# Shaping a minibinder against a RidA family protein

The starting design is a 74-residue helical minibinder with no settled position on its target, a RidA family protein from Micrococcales. All structures and binding effects here come from a model, so experiments might tell a different story.

Target sequence: MTTLERRFAEVPGHWQVPGHFKINHSHGIRVGDMIYVGGQEDLDADGNVNNPGDIVAQCKNVMESLKRVIENLGGTMGDVVQFNTFYAGELSYEEWQRTYDIRFSYFPAPGPTATGILIGEELNLPGIRVEVNAVAIVGSAATRIEAFDGGAQAVLDGTDAGEAPGV

Starting design: SDRRFVRRLLRELRHFRDIDDFYEFLREFEKRVGEVDDPALARLFEELKEVLSRARSVGEVSREFRRLLERFLR

Backbone model:
Amino acid sequence: MTTLERRFAEVPGHWQVPGHFKINHSHGIRVGDMIYVGGQEDLDADGNVNNPGDIVAQCKNVMESLKRVIENLGGTMGDVVQFNTFYAGELSYEEWQRTYDIRFSYFPAPGPTATGILIGEELNLPGIRVEVNAVAIVGSAATRIEAFDGGAQAVLDGTDAGEAPGV
Amino acid sequence: SDRRFVRRLLRELRHFRDIDDFYEFLREFEKRVGEVDDPALARLFEELKEVLSRARSVGEVSREFRRLLERFLR
């Protein structure tokens, strides 16, 4: 039986999951080259919400928090292969625009797989509007050399991808 | 043409998986509205933005986007 070593993220300024649990949550775990990042939210070291209700400010901070966890574990944001976002409350079109631009500014093109989910009214704390998690594989940020990514990017840029053949 | 553009987008809706796909769709729509002088297209864009802004579920957005695009194509 092979036992893989777990490395736990230790990021200055991150708080522990509220100390009412006997089980600690990690902000990030690395096993081999795989990095798993837990839900990142805009909290200070004491677990208080930094920017209640302000999804744009929160989005900047959660993306920086995600980046710090990944880097602490020896990865880069280019190593992210899966990225999930959870939204609470209604977002204006401007809020959609700003949060989209902020999130995807952290990834080289083509970006990671991504899922966005509407939670409804509230995440775990009043005033939290956005939470992200991710999976990264250290070393996977190699320059794009695959031939098949043009169609998806063209759709994202608003160009007509039409009847693009496989590349 | 604006009708061909909208018809293409209506076909693409079946591939949308999450709420970010609908926002990405509106980015493309916004570019088109800025390039052409079509008041009906501009009104459709405003309606689609409102649907996204009031979104409570992906299913609701998908149904309302489809309804509005189909109405435009009538």
């Amino acid at each position: 039986m092979t036992t893989l070593e777990r490395r736990f993220a230790e990021v200055p300024g991150h708080w522990q999951v509220p100390g009412h649990f006997k089980i600690n949550h990690s902000h990030g775990i690395r096993v081999g080259d795989m990095i798993y990042v837990g839900g990142q939210e805009d909290l200070d070291a004491d677990g208080n919400v930094n920017n209640p209700g302000d999804i744009v400010a929160q989005c900047k901070n959660v993306m920086e928090s995600l980046k710090r966890v990944i880097e602490n574990l020896g990865g880069t944001m280019g190593d992210v292969v899966q990225f999930n976002t959870f939204y609470a409350g209604e977002l204006s079109y401007e809020e959609w625009q700003r949060t989209y631009d902020i999130r995807f500014s952290y990834f080289p093109a083509p970006g990671p797989t991504a899922t966005g989910i509407l939670i409804g009214e509230e995440l775990n704390l009043p005033g939290i509007r956005v939470e992200v998690n991710a999976v990264a594989i250290v070393g996977s940020a190699a320059t794009r050399i695959e031939a098949f990514d043009g169609g998806a990017q063209a759709v994202l840029d608003g160009t007509d991808a039409g009847e693009a053949p496989g590349v | 043409s604006d009708r061909r553009f909208v018809r293409r987008l209506l076909r693409e809706l079946r591939h949308f998986r999450d709420i970010d796909d609908f926002y990405e769709f509106l980015r493309e729509f916004e570019k088109r509205v800025g390039e052409v002088d079509d008041p009906a297209l501009a009104r459709l864009f405003e309606e689609l933005k409102e649907v996204l802004s009031r979104a409570r579920s992906v299913g609701e957005v998908s149904r309302e986007f489809r309804r509005l695009l189909e109405r435009f194509l009538r």

Mutations are always in the binder, and each variant is built on and compared with the best design so far. Residues named with numbers up to 74 are the binder's, and higher numbers are the target's.

## Helix 2 and its neighbors

What happens when helix 2, which has no definite contacts yet, receives E24L, E28A and F29M?

Prediction: The variant is a better predicted binder, and all three mutations are kept. Leu24 rests against the target's Trp96 and Tyr100, while Ala28 and Met29 make no lasting contact. Leucine probably suits these aromatic rings better than charged glutamate does, though its contribution is not isolated.

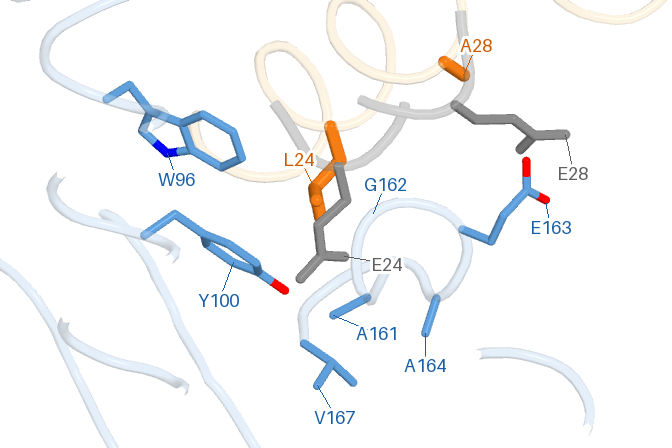
E24L and E28A with target residues including Trp96 and Tyr100, showing old side chains in gray, new ones in orange and the target in blue. These views use one predicted model apiece and draw its polar contacts as dashes; only those that persist from model to model count as bonds in the text.

Ile19 lies against Tyr87, Gly116 and Leu118, with a backbone hydrogen bond to Gly116. Lys49 touches Tyr93 and forms a salt bridge with Glu94, and Ser57 grazes Leu118. What do I19F, K49V and S57W do?

Prediction: Predicted binding is weaker, and the variant is dropped. It has no reliable placement. Valine cannot keep the salt bridge, and the new rings may crowd the strand around Leu118.

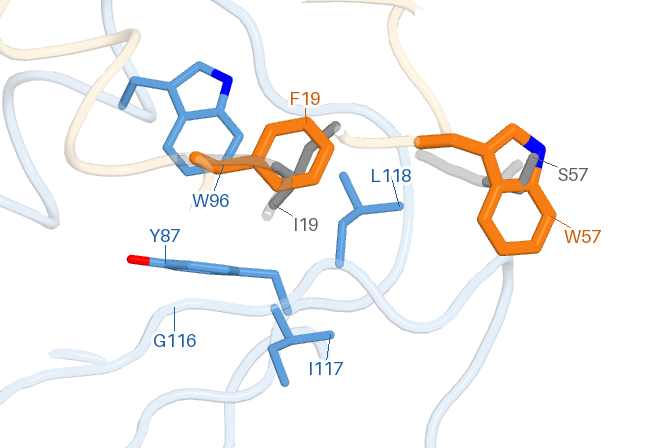
I19F and S57W with the target's Tyr87, Gly116 and Leu118.

Tyr23 contacts Leu91, Tyr93 and Trp96 and hydrogen-bonds to the Leu91 backbone. Ala28 has no regular partner, and Lys31 brushes Thr159. How do Y23W, A28R and K31Q fare?

Prediction: Computed binding goes down, so none is kept. The binding position becomes uncertain, perhaps because tryptophan is too bulky here.

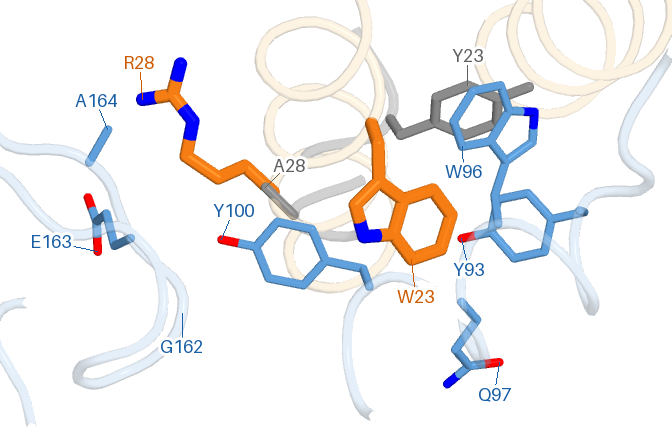
Y23W and A28R with the target's Tyr93, Trp96, Gln97 and Tyr100.

Glu30 leans on Tyr93 and hydrogen-bonds to it and Gln97, Lys49 pairs with Glu94, and Leu52 just reaches Leu91. What follows from E30D, K49R and L52D?

Prediction: The predicted effect is negative, and the variant is set aside. No clear pose emerges. Asp30 may be too short for those hydrogen bonds, and Asp52 may put charge in nonpolar surroundings.

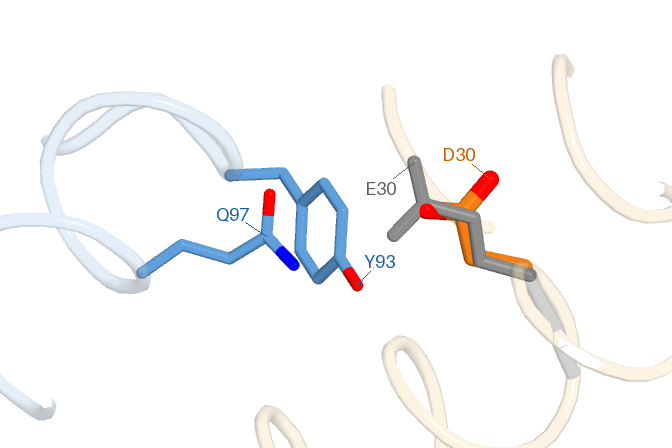
E30D, overlaid on the earlier design's pose, with the target's Tyr93 and Gln97.

Asp20 touches Tyr87, hydrogen-bonds to it and Trp96, and forms a salt bridge with Arg103. Tyr23 and Glu30 both meet Tyr93. What about D20G, Y23A and E30D?

Prediction: This is a far poorer predicted binder and is discarded. It finds no dependable position, plausibly because several polar contacts are disturbed at once.

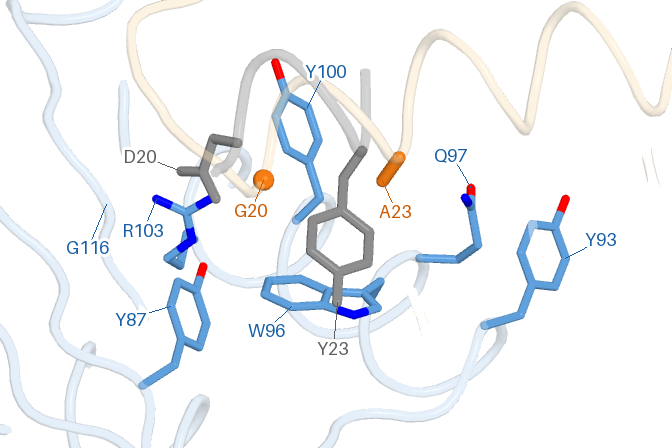
Y23A and D20G with the target's Tyr87, Tyr93, Trp96 and Arg103.

Asp18 sits against Thr115 and Gly116, hydrogen-bonding to the latter's backbone, while Asp20 pairs with Arg103. How does the design respond to D18S and D20R?

Prediction: The pair is expected to reduce affinity sharply and is not kept. The pose is unresolved. Arg20 would probably repel Arg103, replacing an attraction.

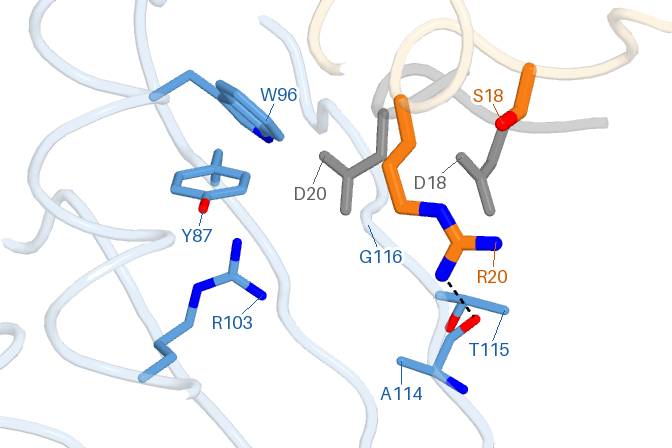
D20R and D18S with the target's Arg103, Thr115 and Gly116.

## Helices 1 and 2

Leu9, His15 and Phe25 have no consistent contact with the target. Do L9A, H15R and F25L matter?

Prediction: Computed binding goes up, making this the best design so far. Leu25 meets Leu156 and Ala9 grazes it, while Arg15 has no partner. Phe5 also gains contact with Leu156, and Phe16 with Ala152. Smaller side chains at 9 and 25 may let this target helix nestle closer.

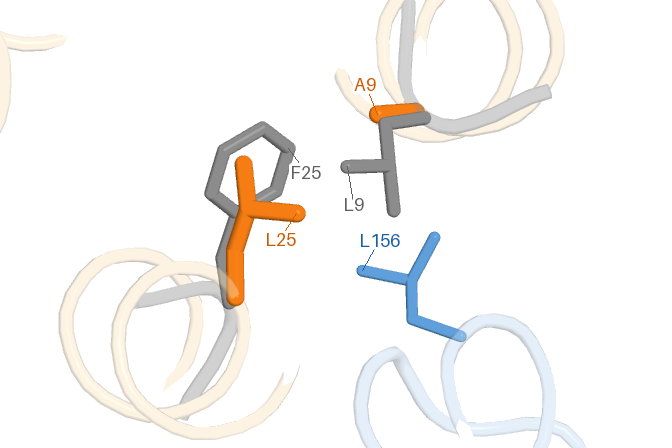
F25L and L9A with the target's Leu156, the old binder overlaid on the new pose.

Asp21 lightly touches Ala152, and Tyr23 still engages Leu91, Tyr93 and Trp96. What is the effect of D21E and Y23G?

Prediction: Predicted binding is stronger, and both carry forward. Glu21 skims Ala152 and Leu156, and Gly23 skims Tyr93 and Trp96. The binder shifts, bringing Asp20 against Tyr100, Arg27 against Gln97 and Leu52 against Tyr93. The Phe5 and Phe16 packing is lost, as is Asp20's hydrogen bond to Tyr87. Removing the ring may allow a closer overall fit that outweighs these losses.

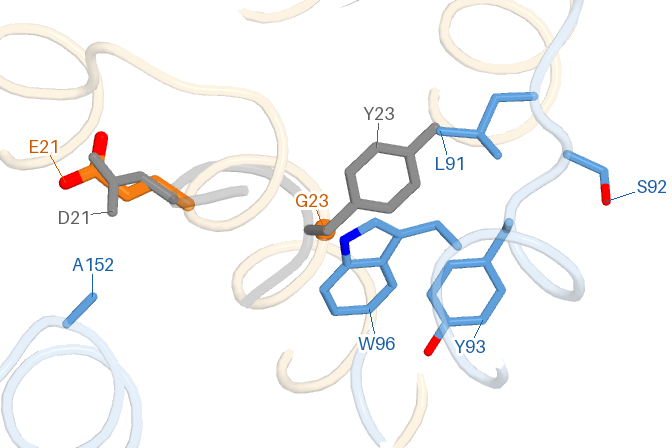
Y23G and D21E with the target's Leu91, Tyr93, Trp96 and Ala152.

Gly23 lies near Tyr93 and Trp96, while Arg27 touches Gln97 and forms a salt bridge with Asp101. Where do G23A and R27A lead?

Prediction: The predicted effect is strongly negative, so both are dropped. Ala23 rests on Trp96, and Ala27 only brushes Tyr93 and Trp96. The missing salt bridge is a likely cause, though the added methyl group at 23 could contribute.

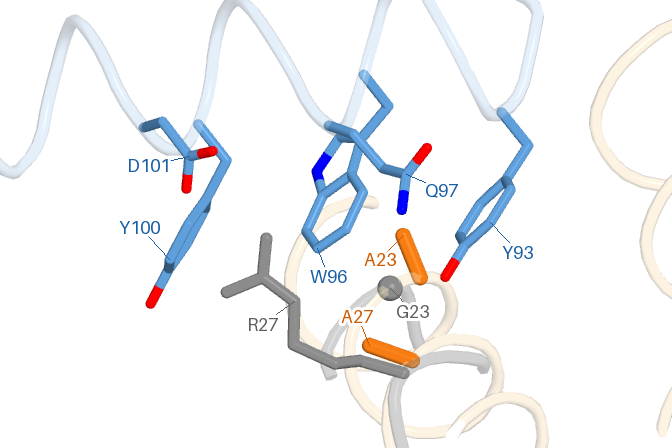
R27A and G23A with the target's Trp96, Gln97 and Asp101.

## Loops and scattered helical sites

Phe16 grazes Leu156, Arg32 has no stable contact, and Phe45 lies against Tyr93. What comes of F16H, R32L and F45R?

Prediction: Computed binding goes down steeply, and the variant is discarded. His16 and Leu32 lack partners, and Arg45 scarcely reaches Tyr93. The binder moves, losing Asp18's packing with Gly116, and Glu30's packing with Tyr93 and hydrogen bond to Gln97. Charge at a formerly hydrophobic site may unsettle the helices.

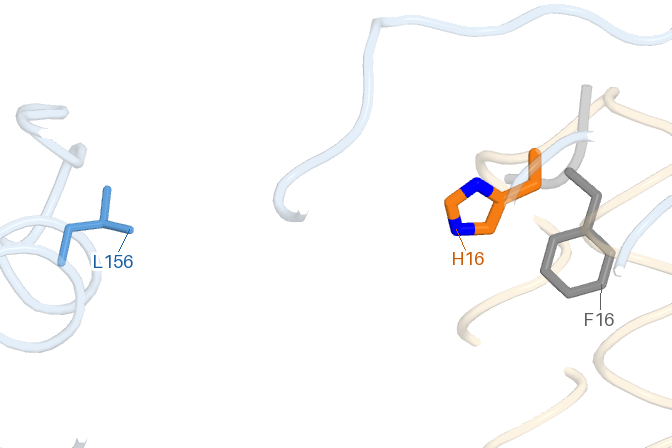
F16H with the target's Leu156.

Neither Ser1 nor Arg14 holds a target contact. What do S1G and R14P change?

Prediction: Predicted binding is about the same, and the best design so far stands. Neither new residue engages the target, which may explain this despite proline's tendency to disrupt helices.

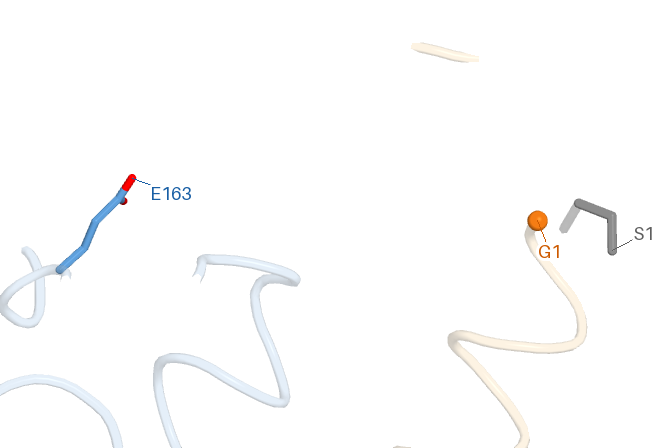
S1G with the target's Glu163.

## Around the target's Tyr93 and Leu156

Ala28 brushes Leu156 and Asp160, and Glu30 hydrogen-bonds to Tyr93 and Gln97. How does a variant with A28I and E30R compare?

Prediction: It is a poorer predicted binder and is left behind. Ile28 contacts Gln153 and Leu156. Arg30 still touches Tyr93 and bonds to Gln97, but the Tyr93 hydrogen bond is gone, along with the packing of Arg27 against Gln97 and Phe45 against Tyr93. These losses seem to outweigh the added contacts.

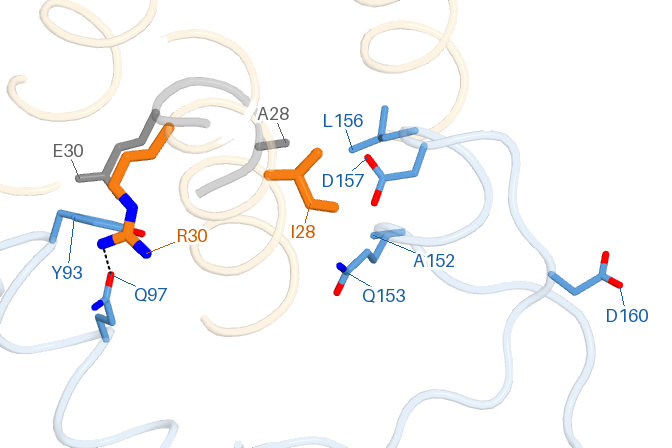
E30R and A28I with the target's Tyr93, Gln97, Gln153 and Leu156.

Glu12 rests against Val155, and Leu52 against Tyr93. What happens with E12L and L52F?

Prediction: The pair is expected to enhance affinity and is kept. Leu12 covers Ala152, Val155 and Leu156, while Phe52 meets Ser92, Tyr93 and Trp96. Arg8 gains contact with Val155, Leu156 and Gly158, although Arg27 stops packing against Gln97. Both mutations plausibly match their surroundings, leucine on an aliphatic patch and phenylalanine among aromatic rings.

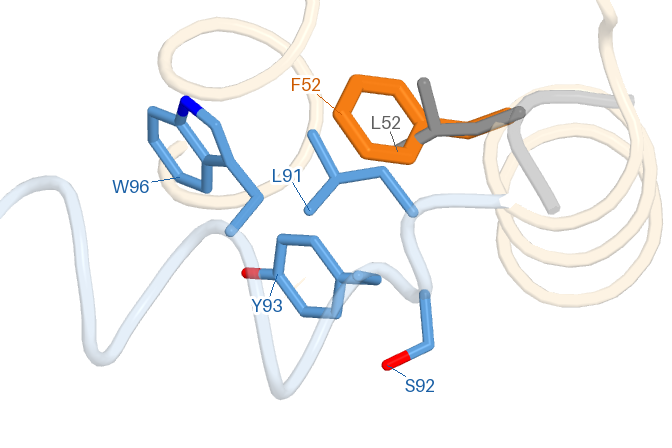
L52F with the target's Ser92, Tyr93 and Trp96.

## Across the binding face

Leu12 spans that aliphatic patch, while Asp20 bonds to Trp96, touches Tyr100 and pairs with Arg103. What do L12V and D20Y bring?

Prediction: Predicted binding is much weaker, and neither stays. Val12 keeps Ala152 and Val155 but misses Leu156. Tyr20 lies against Tyr100 and Phe104, and Val58 reaches Leu118. The new packing apparently cannot replace Asp20's polar bonds and leucine's reach.

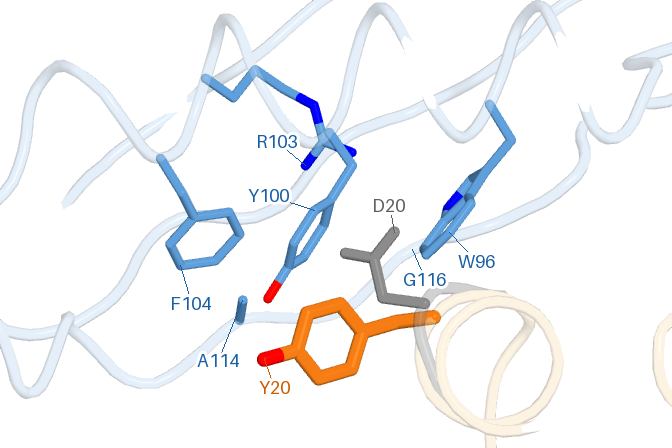
D20Y with the target's Trp96, Tyr100, Arg103 and Phe104.

Ala9 skims Leu156, Val58 sits against Ile117, and Val61 grazes Leu118. How do A9K, V58A and V61T fare?

Prediction: The result is a much poorer predicted binder, which is dropped. It cannot be placed reliably. Lysine may crowd Leu156 while helix 4 loses nonpolar surface, but the contacts do not single out a cause.

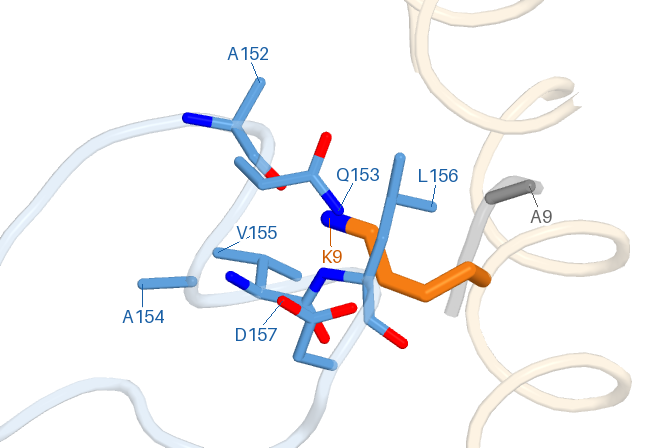
A9K, overlaid on the earlier design's pose, with the target's Ala152, Val155 and Leu156.

Gly23 lies close to Tyr93 and Trp96, and Arg27 has a backbone hydrogen bond to Tyr93 and a salt bridge with Asp101. What follows from G23M and R27D?

Prediction: Computed binding goes far down, and the variant is set aside. No settled pose remains. Asp27 probably repels Asp101, and methionine may not fit the arrangement adopted with glycine.

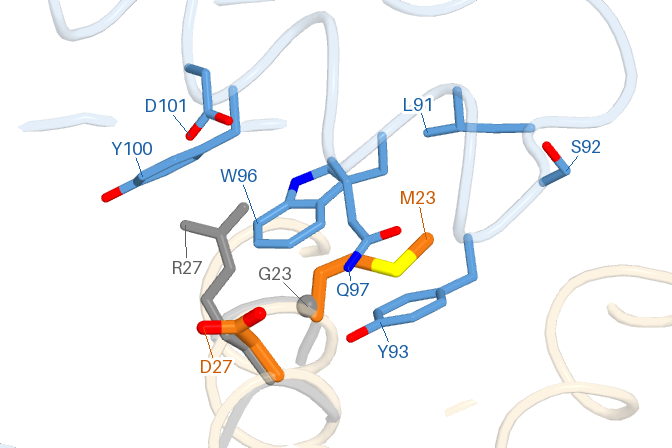
R27D and G23M with the target's Tyr93, Trp96 and Asp101.

## The whole interface

The overall best design carries L9A, E12L, H15R, D21E, Y23G, E24L, F25L, E28A, F29M and L52F. It is a far better predicted binder than the start, with a confidently modelled interface.

Final design: SDRRFVRRALRLLRRFRDIDEFGLLLRAMEKRVGEVDDPALARLFEELKEVFSRARSVGEVSREFRRLLERFLR

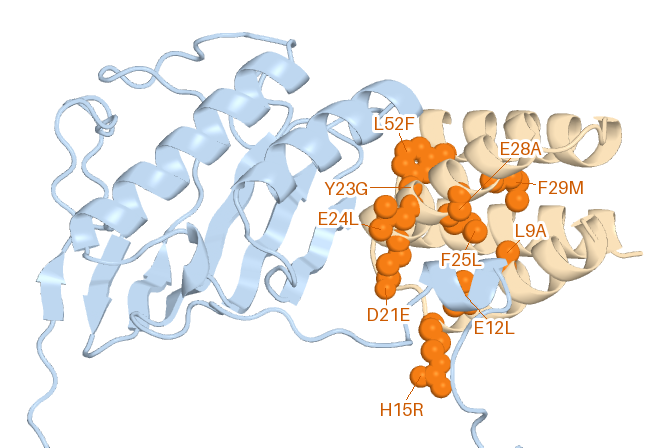
The final complex, with the target in pale blue, the binder in pale orange and side chains that differ from the start as orange spheres.

The predictions favor nonpolar side chains on two target patches: Leu24 and Phe52 against the aromatic face formed by Tyr93, Trp96 and Tyr100, and Leu12 and Leu25 around Leu156. Ile19 and Val58 cover the strand from Gly116 to Leu118. Around these, the favored design has complementary polar groups: Asp20 for Arg103, Arg27 for Asp101, Lys49 for Glu94, and Glu30 for hydrogen bonds to Tyr93 and Gln97.

They also favor small residues at binder positions 9 and 23 in this pose. They argue against removing or reversing the paired charges, shortening Glu30, or putting charge at 9, 45 or 52. Because mutations always come in groups here, each single-position preference remains an inference.